Edits to a minibinder against an MXAN-0049 immunity domain

The target was the Immunity MXAN-0049 protein domain-containing protein from Ahrensia sp. R2A130.

Target sequence: MAVASYEGVPVPVDIAPDTVRLTQGGKLYDSNIFVGVPLFSERFRQAVEDIEPGVHQFLPVKVIGVDGESYSEPWWSFNICQLVDSISPELGGVYKQEWEYLREEKYEKFTWNIKSGWLPGRVPEPDDSDPYNPYTMNPSKKLAVYKDRIAGRAAWIDSRLPRTFYSDALMARIEAEGMEGFYVVHHWKEI

Starting binder sequence: MKPKIELENKKNPKESAKYLLRQLLREYPEIKVPYDEDDPEEVADVFNELAERYVGNISFDLQ

Predicted starting complex, target first:
Amino acid sequence: MAVASYEGVPVPVDIAPDTVRLTQGGKLYDSNIFVGVPLFSERFRQAVEDIEPGVHQFLPVKVIGVDGESYSEPWWSFNICQLVDSISPELGGVYKQEWEYLREEKYEKFTWNIKSGWLPGRVPEPDDSDPYNPYTMNPSKKLAVYKDRIAGRAAWIDSRLPRTFYSDALMARIEAEGMEGFYVVHHWKEI
Amino acid sequence: MKPKIELENKKNPKESAKYLLRQLLREYPEIKVPYDEDDPEEVADVFNELAERYVGNISFDLQ
């Protein structure tokens, strides 16, 4: 049974949460990243499927507003079902971060991470002391992404860096339709 | 302001709670908390406590 957040595999349909109830007001955007439920609009789903049909998982989610009324439009949990070895660690922008697991076992483990600590879907505060801050970032420190390995794709998880990547084609659709809620890193270079 | 939400899965609430707690612990690898994975009420309680403490906008309704 697969757990798909950053592993590039589908989530079992019967296990993923199927209902989101709003308990405090606020606007749902086209992209809403909640732990366990990366919630997306129908027009976002259409954009992904237009570019890369039948690759990713979209699970229907019932959305209930603060007033107790169900939303009539479709809402989806989006799980990226594609790993790509898309990044060159040699050409920069990443480092190995070591972890110690304390629950039941200790292992020497590492994950790749972005040197700036900047992640897709997060917006760091301006800080001119960090060379990877998008307001001050040195272009020579950008992630290096293999152009030929990402051709034709809408979205992927990098096999090395456990982060969500959206293609230029998908981002162009997001921007052209005025979709909201996306926090993206603009700092990769193609090689 | 950021919305607050309550999650549920009426078909498989016990396994959904386990799934959610595993996802939260993957996002916060520094969290160290013992729990009985085979006790679904404890799993849901641990998820809700950690979600309130570290995330602030999500809870789970174990029915």

All structures and outcomes described here were computed, and none was tested by experiment.

Round 1. Serine 16 was changed to phenylalanine, glutamine 23 to methionine and glutamate 27 to isoleucine, all in the binder's first helix. Computed binding went down relative to the starting design, which remained the template (the best design so far, on which edits were made). Ser16 had hydrogen-bonded to the backbone of target Ile15, whereas Phe16 could only lie against Ile15, Ala16 and Pro17. Met23 and Ile27 improved on glancing contacts, both resting on target Tyr6 and Ile27 also on Val35. However, binder Ile5, Leu7 and Glu15 lost contact with target Leu22, Pro17 and Ile15, respectively. The added hydrophobic bulk may have disturbed the existing fit, although no edit could be blamed individually.

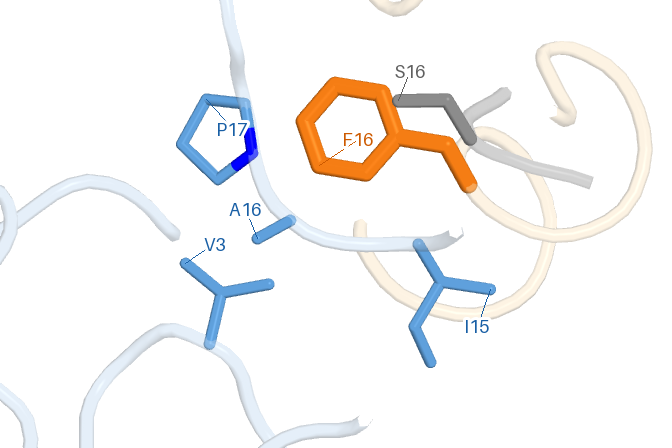
Serine 16 to phenylalanine beside target Val3, Ile15, Ala16 and Pro17, with the old side chain in gray, the new one in orange and target residues in blue. Only one of the repeated predictions is pictured each time, with dashes for its possible hydrogen bonds; the text follows the consensus of the predictions, so the two can differ.

Round 2. Lysine 4, in the binder's first strand, was changed to aspartate, together with asparagine 9 to glutamate and proline 29 to leucine in loops. The calculation strongly disfavored the variant, and the template was kept. No reliable binding arrangement emerged, so only the old contacts offered clues. Lys4 had paired through its backbone with target Thr23 and leaned on Gln24, Asn9 had hydrogen-bonded to the backbone of target Asp14 and Ala16, and Pro29 had rested on target Trp99. Glutamate lacks asparagine's amide donor and would bring negative charge close to target Asp14 and Asp18, a plausible but unisolated cause.

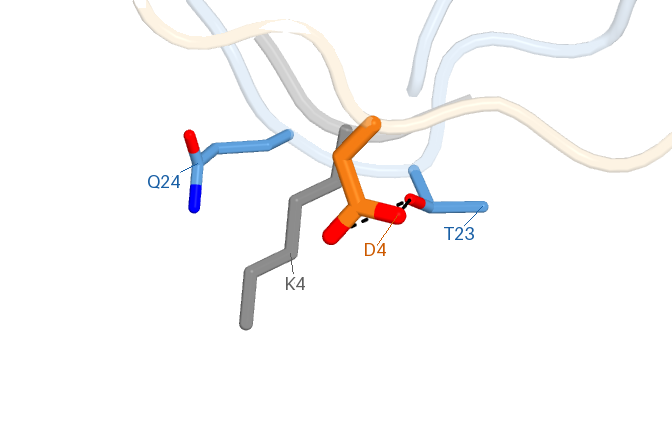
Lysine 4 to aspartate, with target Thr23 and Gln24.

Round 3. Isoleucine 5, in the first strand, was changed to valine. Predicted affinity was higher, and the variant became the template. Valine is shorter by a methyl group but retains the beta-branching that suits a strand, and it filled the same hydrophobic site, formed by target Val20, Leu22 and Phe34. Farther away, binder Glu27 gained a hydrogen bond to target Tyr6, and binder Glu30 met target Trp99. The binder may have settled a little differently, but the local contacts did not explain the gain.

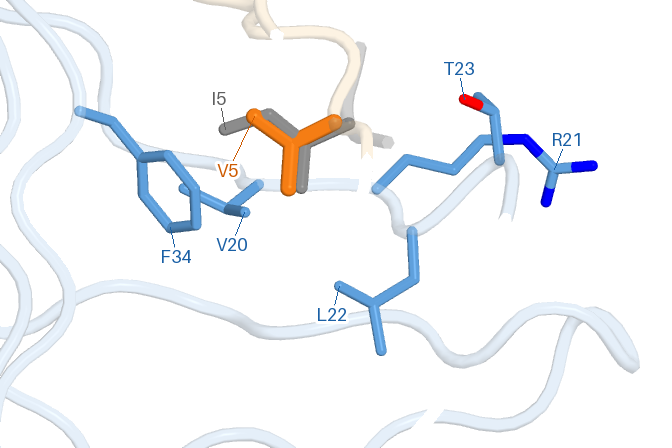
Isoleucine 5 to valine, with target Val20, Arg21, Leu22, Thr23 and Phe34.

Round 4. Leucine 25, in the first helix, was changed to isoleucine. The edit was predicted to be tolerated, without benefit, and was not retained. Both isomers lay against target Arg103, suggesting that either shape supplied enough nonpolar surface. Binder Glu30 lost its contact with target Trp99 at no evident cost.

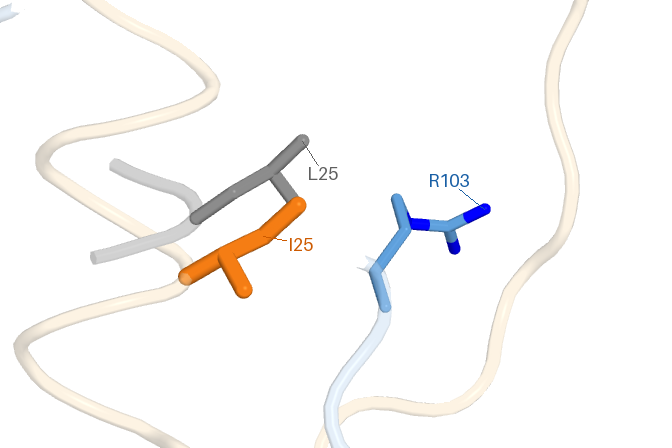
Leucine 25 to isoleucine, with target Arg103.

Round 5. Tyrosine 19 was changed to methionine and glutamate 27 to glutamine, both in the first helix. The pair came out far behind in the prediction and was dropped. Tyr19 had spanned target Val11, Ile15, Ala16 and Pro17, and the slimmer, more flexible methionine no longer reached Val11. Gln27 preserved both the packing and the hydrogen bond with target Tyr6. New hydrogen bonds from binder Asn12 and Gln23 to the target backbone did not compensate. Loss of the broad aromatic ring seemed the likelier cause, although the charge at position 27 was removed at the same time.

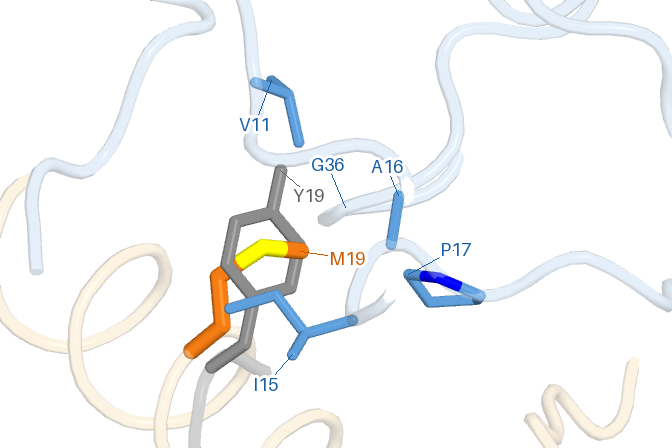
Tyrosine 19 to methionine, with target Val11, Ile15, Ala16, Pro17 and Gly36.

Round 6. Glutamine 23, in the first helix, was changed to isoleucine, and valine 55, in the second helix, to phenylalanine. Computed binding went up, and both edits entered the template. Gln23 had touched target Gly36, while Ile23 sat against target Ala4. Val55 had only grazed target Val35, but the longer Phe55 packed against it, as binder Phe47 now did too. Binder Asn12 also gained a hydrogen bond to the backbone of target Asp14. Better nonpolar cover of Ala4 and Val35 could explain the gain, though the two edits were not separated.

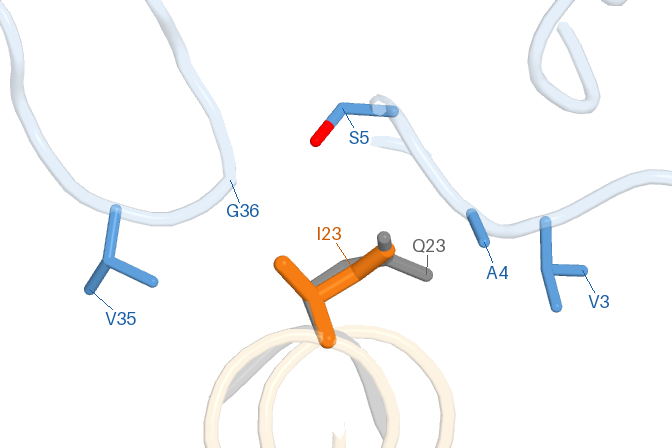
Glutamine 23 to isoleucine, with target Val3, Ala4, Ser5, Val35 and Gly36.

Round 7. Glutamate 27, in the first helix, was changed to aspartate. Predicted affinity was essentially unchanged, and the template kept glutamate. The shorter acid still lay against target Tyr6 and also touched Ala2, so side-chain length appeared to matter little here.

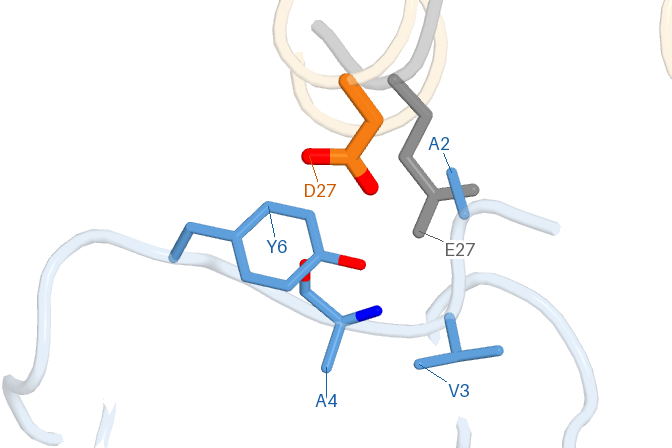
Glutamate 27 to aspartate, with target Ala2, Val3, Ala4 and Tyr6.

Round 8. Asparagine 12 was changed to glycine and lysine 32 to isoleucine, both in loops, and phenylalanine 47 to tyrosine in the second helix. The combination was predicted to be severely damaging and was discarded. The variant could not be placed on the target with confidence. In the template, Asn12 had hydrogen-bonded to the backbone of target Asp14, Lys32 had lain against target Tyr101, and Phe47 against target Val35. Glycine removes that hydrogen-bonding side chain and loosens a loop, isoleucine exchanges a flexible, charged chain for a branched hydrocarbon, and tyrosine brings a hydroxyl to a nonpolar contact. Any of these could have contributed.

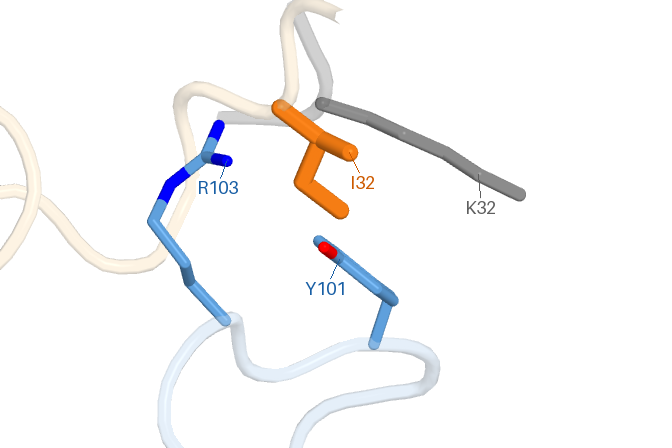
Lysine 32 to isoleucine, laid onto the template's pose, with target Tyr101 and Arg103.

Round 9. Glutamate 15 was changed to arginine and leucine 20 to glycine, both in the first helix. The variant fell far behind in the prediction, leaving the template in place. No dependable model of the complex was obtained. Glu15 had rested on target Ile15, and Leu20 on target Pro17 and Gly36. Glycine would remove the latter packing and also tends to destabilize helices, making it the more obvious suspect, but the charge reversal at position 15 could not be excluded.

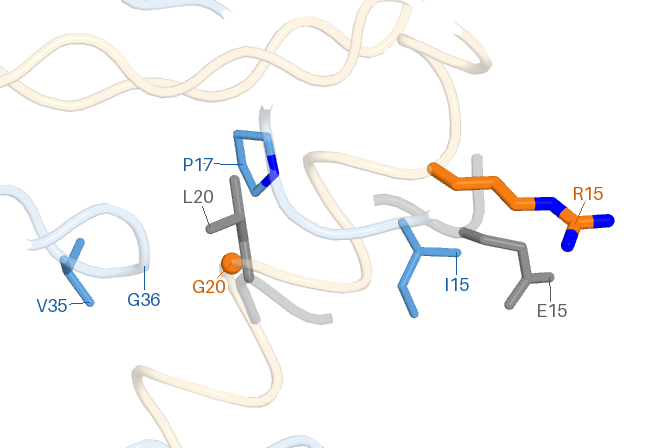
Leucine 20 to glycine and glutamate 15 to arginine, laid onto the template's pose, with target Ile15, Pro17, Val35 and Gly36.

Round 10. Serine 16 was changed to threonine and arginine 26 to alanine in the first helix, and isoleucine 58 to valine in the second strand. The calculation favored this set, and all three edits were carried forward. Unlike the phenylalanine of round 1, Thr16 kept the hydrogen bond to the backbone of target Ile15 while adding packing against Ile15 and Pro17. Ala26 gave up the salt bridges of Arg26 with target Glu7 and Glu104, which were evidently dispensable in this combination. Val58 stayed on target Phe34 but left Val35. Binder Pro3 shifted from target Gly26 to Leu28 and Phe34, and the backbone of binder Lys2 hydrogen-bonded to target Gln24. Threonine's dual role and this repositioning were both plausible sources of the gain, with neither isolated.

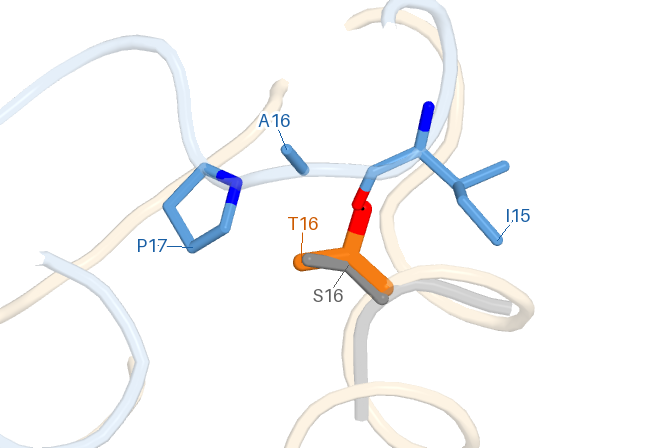
Serine 16 to threonine, with target Ile15, Ala16 and Pro17.

Round 11. Glutamate 27 was changed to aspartate on the new template. Computed binding held level, and the edit was not adopted. Glu27 had packed against target Met1 and Tyr6 and hydrogen-bonded to Tyr6, whereas Asp27 only brushed them. Binder Val58 regained contact with target Val35. The hydrogen bond therefore appeared to contribute little.

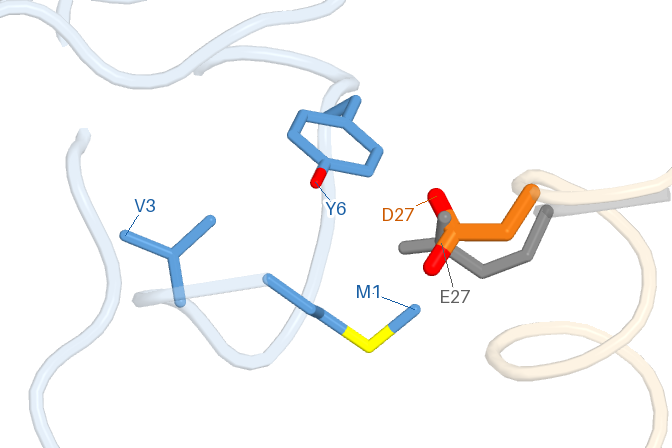
Glutamate 27 to aspartate, with target Met1, Val3 and Tyr6.

Round 12. Glutamate 6 was changed to leucine in the first strand, leucine 24 to phenylalanine in the first helix, and phenylalanine 55 to isoleucine in the second helix. Predicted affinity was lower, so the template stood. Leu6 maintained the backbone pairing with target Arg21 and added packing against it. Phe24, despite its size, largely lost the contact that Leu24 had made with target Val35, while Ile55 kept Val35 and also touched target Met1. Binder Pro3 left target Leu28, and binder Asn57 lost its hydrogen bond to the backbone of target Ile33. A poorer fit around Val35 was one possible cause, as was removing an acid beside Arg21.

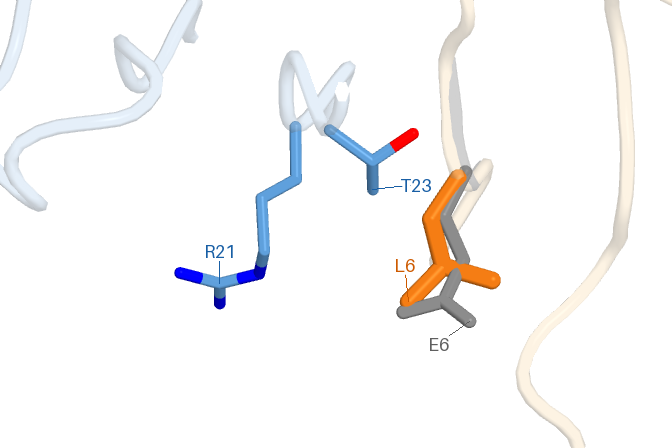
Glutamate 6 to leucine, with target Arg21 and Thr23.

Round 13. Glutamate 27 was changed to aspartate, and leucine 62, in the C-terminal tail, to proline. The prediction placed the variant level with the template, which was retained. Asp27 still lay against target Tyr6 but hydrogen-bonded to Ser5 instead, consistent with an adaptable contact. Neither residue at position 62 engaged the target persistently, which probably explained why proline was accepted.

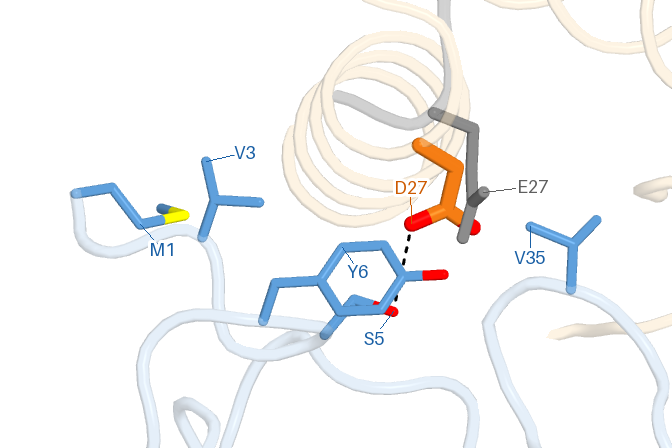
Glutamate 27 to aspartate, with target Met1, Val3, Ser5, Tyr6 and Val35.

Round 14. Valine 5 was returned to isoleucine and glutamate 8 changed to serine in the first strand, with lysine 32 changed to aspartate in a loop. Together they were predicted to be tolerated, but none was carried forward. Ile5 occupied the same site on target Val20, Leu22 and Phe34. Ser8 lost the salt bridge to target Arg21 and the packing on Thr19, yet preserved backbone pairing with Asp18 and Thr19. Asp32, like lysine, lay against target Tyr101. Backbone pairing thus seemed more important than the salt bridge, and valine's earlier advantage either depended on context or was masked by the other edits.

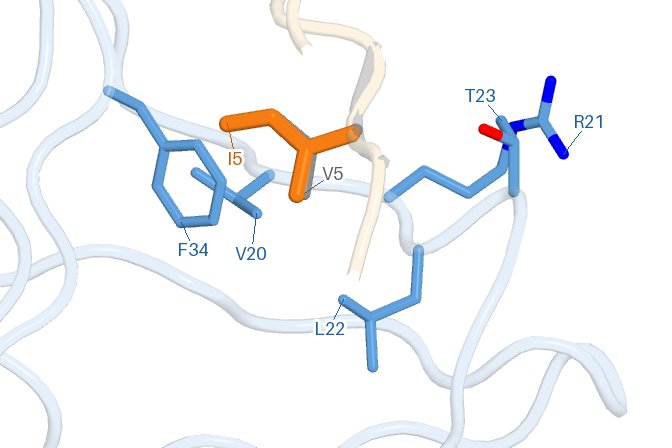
Valine 5 to isoleucine, with target Val20, Arg21, Leu22, Thr23 and Phe34.

Round 15. Glutamate 27 was changed to aspartate, and proline 34, in a loop, to glycine. Computed binding was about the same, and the template was unchanged. Asp27 touched target Ala2 and Tyr6 without the hydrogen bond, and binder Pro3 lost contact with target Phe34. Binder position 34 had no lasting contact with the target before or after, so its added flexibility apparently mattered little.

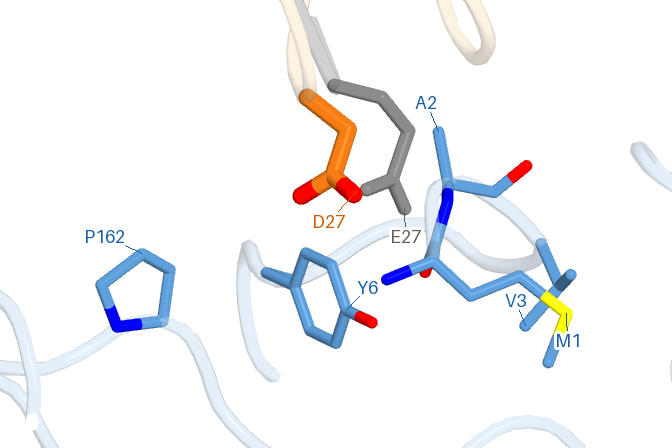
Glutamate 27 to aspartate, with target Met1, Ala2, Val3, Tyr6 and Pro162.

The best design was that of round 10, with Val5, Thr16, Ile23, Ala26, Phe55 and Val58 replacing the starting residues. It came out far ahead of the starting design in the prediction, with a confidently modelled interface.

Final binder sequence: MKPKVELENKKNPKETAKYLLRILLAEYPEIKVPYDEDDPEEVADVFNELAERYFGNVSFDLQ

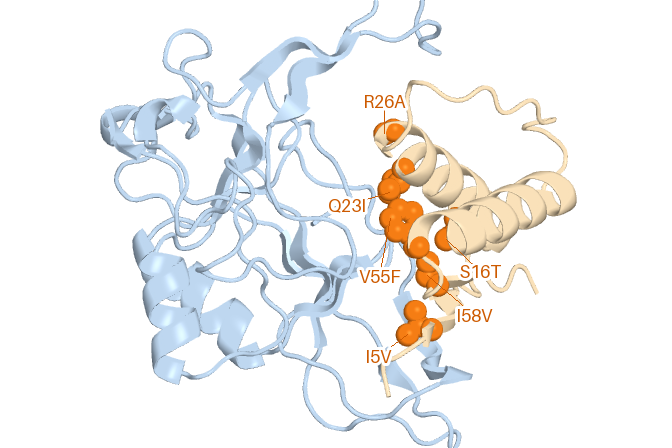
The final complex, with the target in pale blue, the binder in pale orange and side chains that differ from the start as orange spheres.

For this target, the predictions favored a binder strand whose positions 4, 6 and 8 paired with the backbone of target Asp18 to Gln24. Between these, a beta-branched hydrophobic residue at 5 met target Val20, Leu22 and Phe34, and Leu7 met Pro17 and Val37. The target loop from Val11 to Pro17 appeared to want hydrogen bonds to its backbone, from binder Asn9, Asn12 and a small hydroxyl residue at 16, with cover from the aromatic Tyr19 and aliphatic Leu20. Nonpolar side chains were favored on target Ala4 (binder Ile23) and around Phe34 and Val35 (binder Pro3, Leu24, Phe47, Phe55 and Val58). Binder residues 25 and 28 to 32 also engaged target Trp99 and Tyr101 to Arg103, partly through backbone hydrogen bonds. The salt bridges at binder positions 8 and 26, and the length of the acid at 27, seemed to matter little.

The calculations disfavored variants with bulky aromatics at binder positions 16 or 24, methionine at 19, glycine at 12 or 20, or new acids at 4 and 9. Each of these edits was made alongside others, so they are features to treat with caution rather than individually established faults.